# Fitting a minibinder to a pyridoxamine 5'-phosphate oxidase-related protein

A surface that mixes opposite charges with greasy side chains poses an awkward chemical problem: a binder must cover the hydrophobic parts while compensating any polar group it takes away from water. Our site, on a pyridoxamine 5'-phosphate oxidase-related FMN-binding protein from Exiguobacterium, presents this mixture across loops and a stretch of helix.

Target sequence: MASKATFELTAAQERLLNDMPLTFLVGFDEAKRWPISHAISWVQALDAVTVRFALTRNSHIVTILTTEKTAGLIFIEDGQSYHVLLSAIREFDPAVKPSLHLRFFEGHVEEVRNISFYGAAYAQPEITKTYDIRAAEKLDREVKESLHS

The starting binder is a helical protein of 89 residues: SLAELLRRADRAADNGNPEEVVKYLRRFIVHMSPDKRRSAEKEIEKLEKLIRRGFDVNDKLDDLMVIIRAIIADDDNPAMKKVLAEADQ

Computed backbone of the complex, before any changes:
């Protein structure tokens, strides 16, 4: 029973991710032998074991995702930090796509690890849009739609 | 043309040339509605500040293009409404 809880997202974690919070995507560059990370928010949990996300087309981490097929996803939920191990990462082409500059990925949840240190609870980080809020909210809705298509 | 300016900015982003991205976008945004132009200019200035501080911004050029295109798509100016379709043909 404890092992099943570590192999999938909780319903609360799915809801948190579906609000598109500050999330960190982590990959490993095998050629250079070090980690690469990227802050993202365009994330959706389709179910407890399926996560989708969007990135801009020329980021370094996209290259890693297309060759290594694994990544980490880090977020804060309920005052604690989690590292989701993703496997079988694949690119997909959504039916509705808001920009040619975006690429879309799906990964399978292998494990959810609590990486919090003891003696603390974390505040939930917030994202403040720095550009036109109407445009930003429209873009977020369009990307969310593409992630479910 | 406006569509050509946007296409040039997009090619510059694809080629990893931040100075050209900024150049073509600054020429483009003067044709936006005033509030949309101010919003776009702030994002361009943010990129320029990173460049001046010595950061490599090549992986942020597509992010900027996505944001600018989102602002264009929401602009009520008739010229802006058709420019995305023309640039993407």

All structures and binding outcomes here come from computer prediction, and none has been measured. Each design edits the reference, meaning the best binder so far, and is compared with it.

## 1. D62Q/I71L

Problem: On binder helix 4, D62 forms a salt bridge with target R57, hydrogen-bonds to N58 and touches T56, while I71 rests on target Y131. What does D62Q/I71L do?

Solution: The pair is predicted to strengthen binding and becomes the reference. Q62 lies against R57 without the salt bridge, and L71 keeps the Y131 contact. Binder A73 gains a backbone hydrogen bond to target K138, while binder D10 leaves target H101. Neither edit can be credited alone.

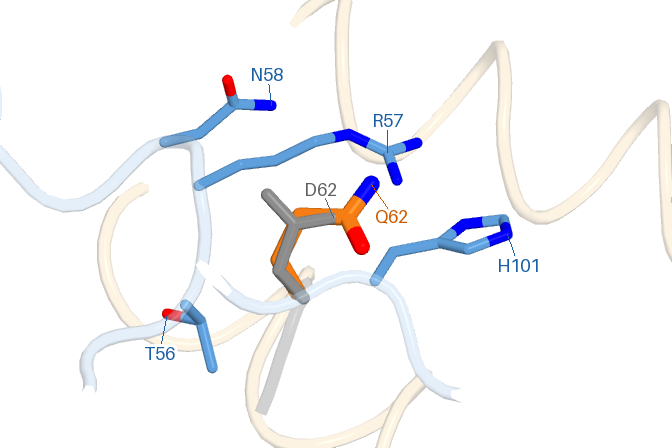
D62Q near target T56, R57, N58 and H101, with the old side chain gray, the new one orange and target residues blue. Dashes in these pictures mark polar contacts in a single prediction; only those that persist from model to model count as bonds in the text.

## 2. D63L

Problem: D63, on binder helix 4, hydrogen-bonds to target T56. How does leucine compare?

Solution: Predicted binding is about the same, so D63 stays. L63 leans on target W42 and T56, and this hydrophobic contact may offset the lost hydrogen bond.

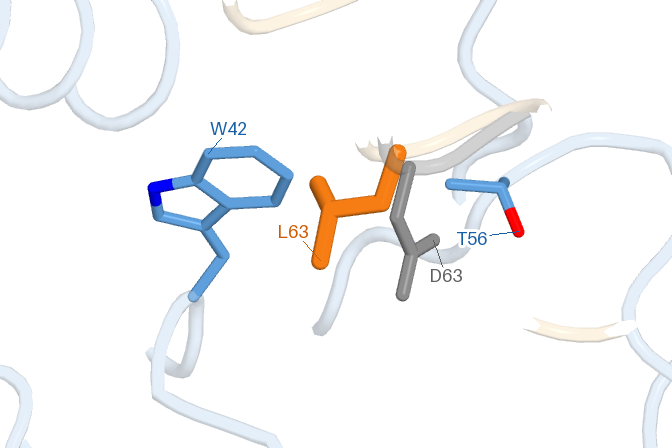
D63L with target W42 and T56.

## 3. K36R

Problem: K36, on binder helix 3, makes a salt bridge with target D132 and sits near the positive R134. Is arginine interchangeable with it?

Solution: K36R scores below the reference and is dropped. R36 has the same partners, but binder A73 loses its hydrogen bond to target K138. The local contacts offer no clear explanation.

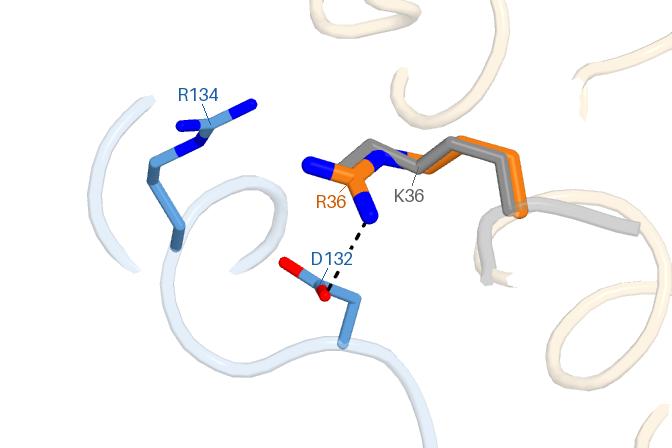
K36R beside target D132 and R134.

## 4. K46S

Problem: K46, also on binder helix 3, hydrogen-bonds to target T130. What happens with a short serine?

Solution: K46S scores above the reference and replaces it. S46 makes no lasting target contact, but binder K42 now hydrogen-bonds to the T130 backbone. Shortening one lysine may make room for its neighbor.

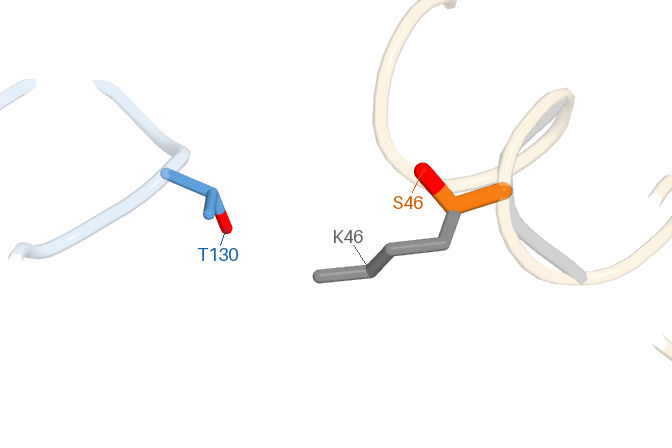
K46S and target T130.

## 5. D10F/Q89S

Problem: D10, on binder helix 1, forms a salt bridge with target R57, while the terminal Q89 has no steady partner. How does D10F/Q89S fare?

Solution: Predicted binding weakens sharply, and the pair is discarded. Neither new residue settles on the target, and binder D14 loses its hydrogen bond to target N58. The missing salt bridge is a suspect, though two edits are in play.

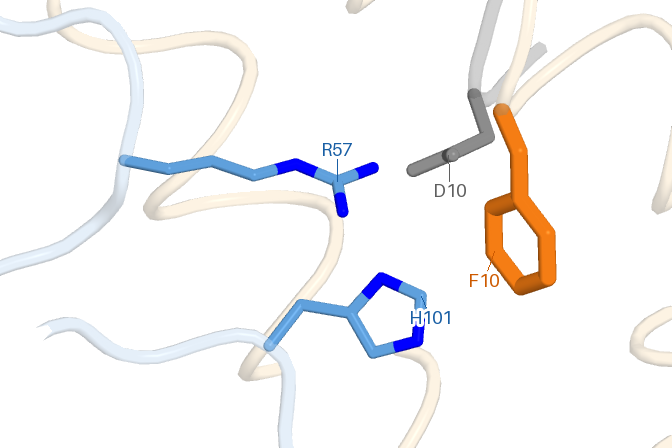
D10F near target R57 and H101.

## 6. D10F

Problem: What does D10F do alone, replacing the binder aspartate paired with target R57 while leaving Q89 intact?

Solution: It scores far below the reference, so this edit suffices for a large loss and is rejected. F10 finds no stable partner, and the hydrogen bond from binder D14 to target N58 disappears again. An aromatic ring can stack on arginine, but here it apparently cannot replace charge pairing.

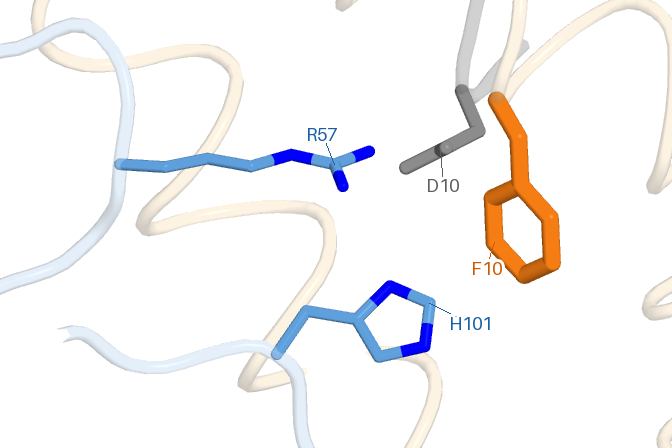
D10F with target R57 and H101.

## 7. S39M

Problem: S39, on binder helix 3, hydrogen-bonds to the backbone of target D132. How does methionine behave here?

Solution: S39M is predicted to weaken binding greatly, and serine stays. M39 touches target Y131 and D132, but the hydrogen bond is gone and binder K36 no longer packs against D132. A small hydroxyl side chain probably suits this close approach to the backbone.

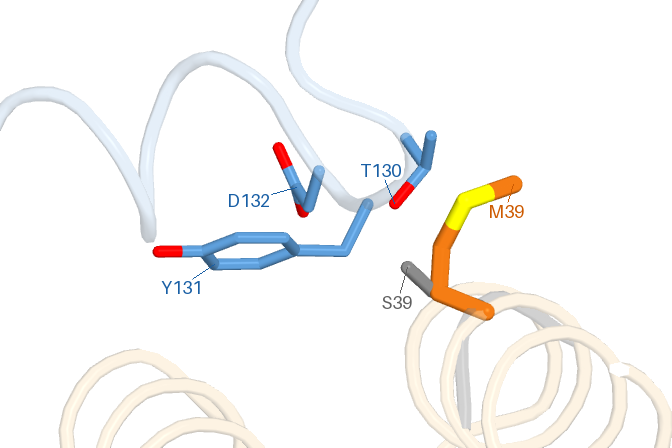
S39M alongside target T130, Y131 and D132.

## 8. D14K/L84V

Problem: D14, on binder helix 1, forms a salt bridge with target R57 and a hydrogen bond with N58. L84, on helix 5, grazes target S99. What follows from D14K/L84V?

Solution: The design falls far below the reference and is set aside. K14 only brushes N58, V84 has no steady target contact, and binder D10 and Q62 both lose R57. Repulsion between lysine and arginine is a plausible cause, although L84V may contribute.

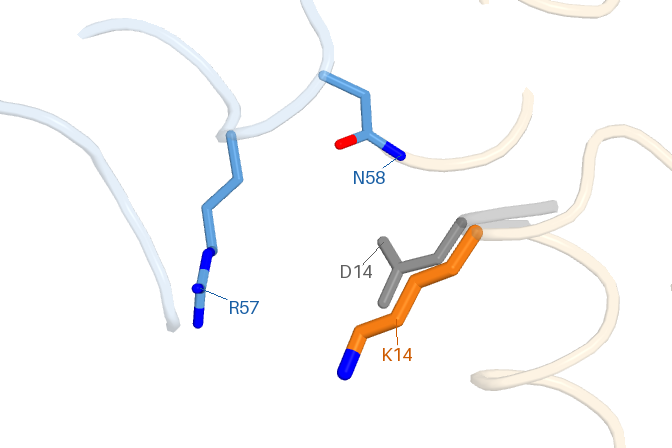
D14K near target R57 and N58.

## 9. N17R

Problem: N17 lies in a binder loop without a regular target partner. Does arginine change anything?

Solution: The design scores level with the reference and is not adopted. R17 also stays clear of the target, which likely explains the indifference.

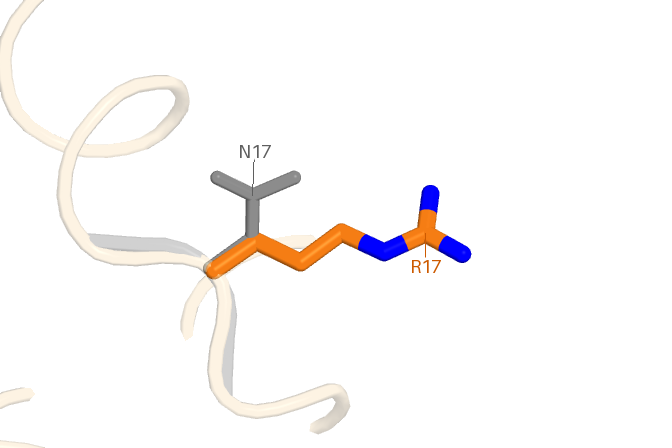
N17R, with no target residue close enough to draw.

## 10. D10V/A73D

Problem: Binder D10 pairs with target R57, and A73, on helix 4, makes a backbone hydrogen bond with target K138. What is the effect of D10V/A73D?

Solution: Together they are predicted to weaken binding, so neither is kept. V10 scarcely reaches R57. D73 forms a salt bridge with K138 but also approaches the negative target E142. Losing the D10 charge or adding this repulsion could each be responsible.

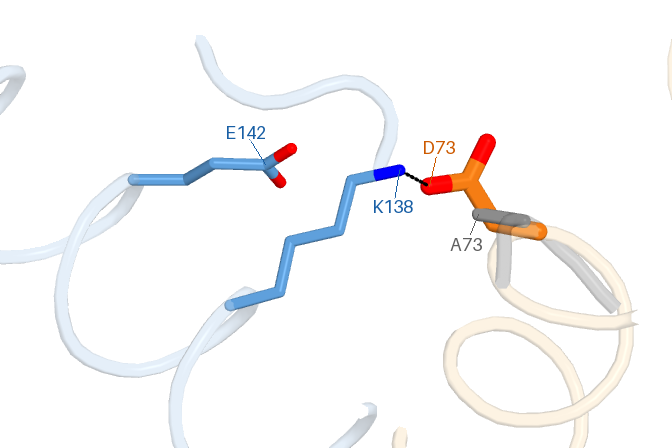
A73D with target K138 and E142.

## 11. D74Q

Problem: D74, on binder helix 4, holds target R134 through a salt bridge and a backbone hydrogen bond, touches A135, and lies near the negative D132. How does neutral glutamine compare?

Solution: D74Q scores far below the reference and is dropped. Q74 retains only the A135 contact. Binder D76 also loses its salt bridge to R134, and A73 its bond to target K138. The aspartate seems to anchor this whole region, outweighing any repulsion from D132.

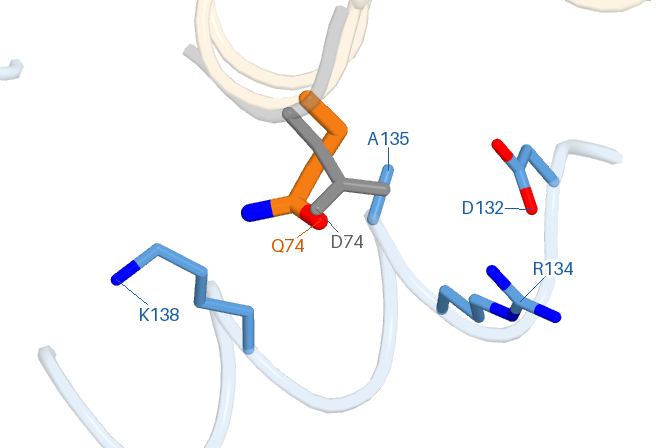
D74Q among target D132, R134, A135 and K138.

## 12. L71D

Problem: L71, on binder helix 4, rests against target Y131. What does aspartate do in its place?

Solution: Predicted binding weakens, and leucine remains. D71 gives up the ring contact and puts negative charge near target D132. Isoleucine and leucine both pack against Y131, suggesting that this spot calls for a hydrophobic side chain.

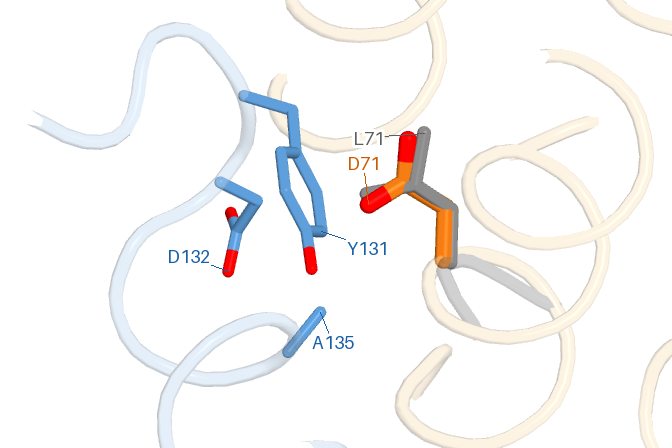
L71D near target Y131, D132 and A135.

## 13. E43F

Problem: E43, on binder helix 3, hydrogen-bonds to target T130 and lies against Y131. How does phenylalanine fare?

Solution: E43F lands far below the reference and is discarded. F43 touches both residues but cannot make the hydrogen bond. Covering the threonine without offering a polar partner is probably costly.

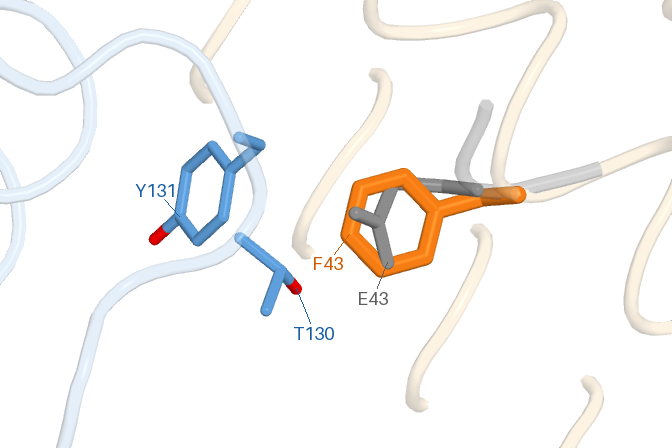
E43F with target T130 and Y131.

## 14. K82G

Problem: K82 sits in a binder loop and has no lasting target contact. Does glycine make a difference?

Solution: K82G is predicted to strengthen binding and becomes the reference. G82 has no target partner either, so contacts do not explain the gain. Glycine's backbone freedom might help the loop position helix 5, but that is speculation.

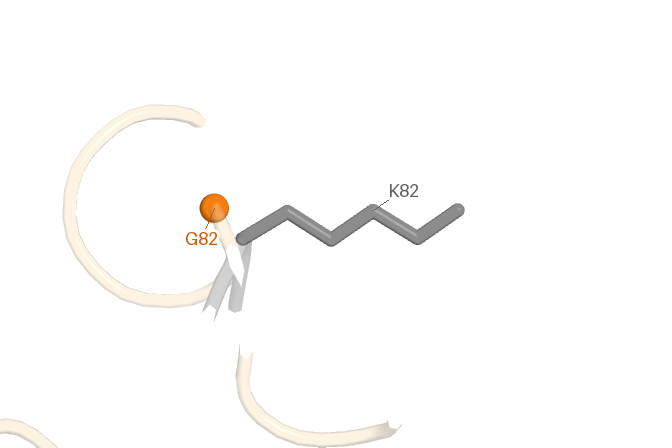
K82G, with no target residue near enough to show.

## 15. D10F

Problem: Binder D10 still pairs with target R57. What does D10F do now that G82 is present?

Solution: Once more it scores far below the reference and is rejected. F10 makes no steady target contact, reinforcing the inference that this position needs its negative charge.

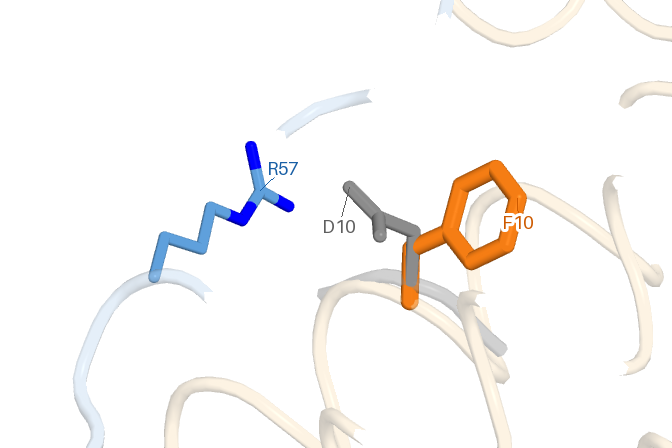
D10F beside target R57.

## 16. E20D

Problem: E20, on binder helix 2, has no steady target partner. Does a shorter acid matter?

Solution: Predicted binding is essentially unchanged, and E20 stays. D20 keeps the charge and likewise does not engage the target, so there is probably little to disturb.

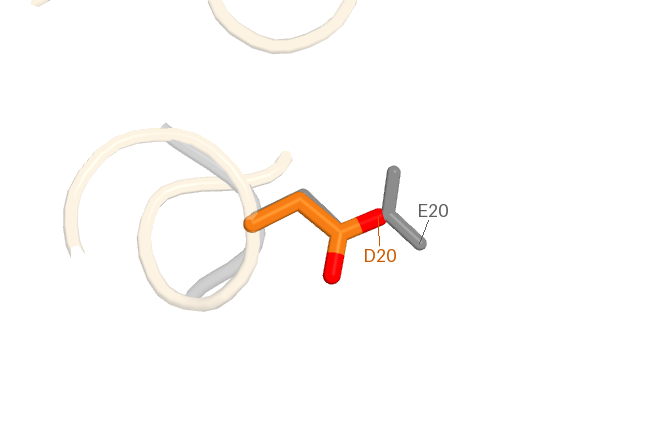
E20D, with no target residue within drawing range.

## 17. V66Q/R69L

Problem: On binder helix 4, V66 nestles against target L102, while R69 lies on target H101, near the positive R57. What comes of V66Q/R69L?

Solution: The pair is predicted to weaken binding severely and is dropped. Q66 hydrogen-bonds to target S99 and touches L102 and L139, and L69 keeps the H101 contact. Binder D10 gains a hydrogen bond to H101 as binder D88 loses one. A polar amide between leucines may be unfavorable, but the edits cannot be separated.

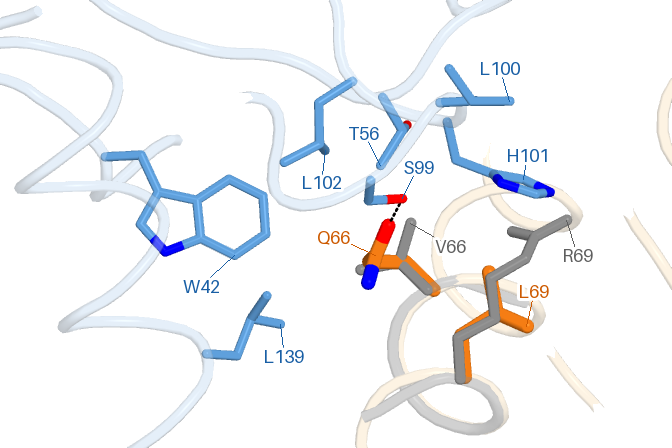
V66Q/R69L among target W42, T56, S99, L100, H101, L102 and L139.

## What this target wants

The best design is number 14, carrying K46S/D62Q/I71L/K82G. It scores far above the starting binder, and its interface is predicted with confidence.

Final sequence: SLAELLRRADRAADNGNPEEVVKYLRRFIVHMSPDKRRSAEKEIESLEKLIRRGFDVNDKLQDLMVIIRALIADDDNPAMKGVLAEADQ

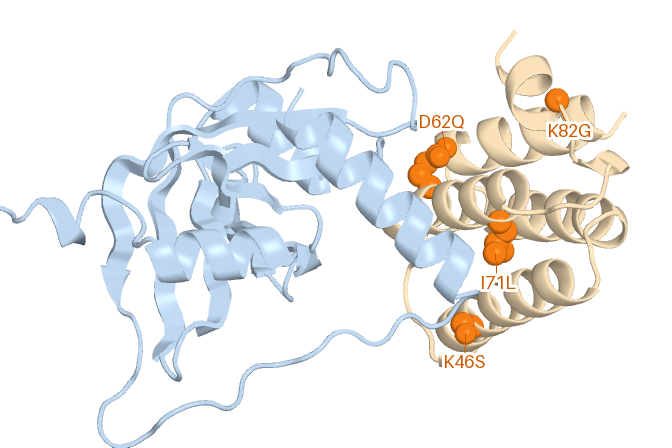
The final complex, with the target pale blue, the binder pale orange and side chains that differ from the start as orange spheres.

The predictions favor acids facing the target's arginines: binder D10 and D14 at R57, and D74 and D76 at R134. The evidence is most direct for D10 and D74. Not every acid is essential, since the best design has glutamine at 62.

Along target T130 to D132, they favor polar residues on binder helix 3: a small S39, the hydrogen-bonding E43, and lysine over arginine at 36. A short S46 is preferred too, perhaps because it lets K42 reach the target backbone.

Binder helix 4 supplies the hydrophobic contacts, with V66 on target L102, A70 on L139, and I67 and L71 on Y131. Away from direct contact, glycine is favored at 82, while the edits at 17 and 20 make little difference.

The predictions argue against neutralizing binder D10 or D74, placing an acid at 71, or trading the hydrogen bonds at 39 and 43 for hydrophobic bulk. That last kind of trade breaks even at 63 and fails at these two positions, so extra contact area alone is a poor guide.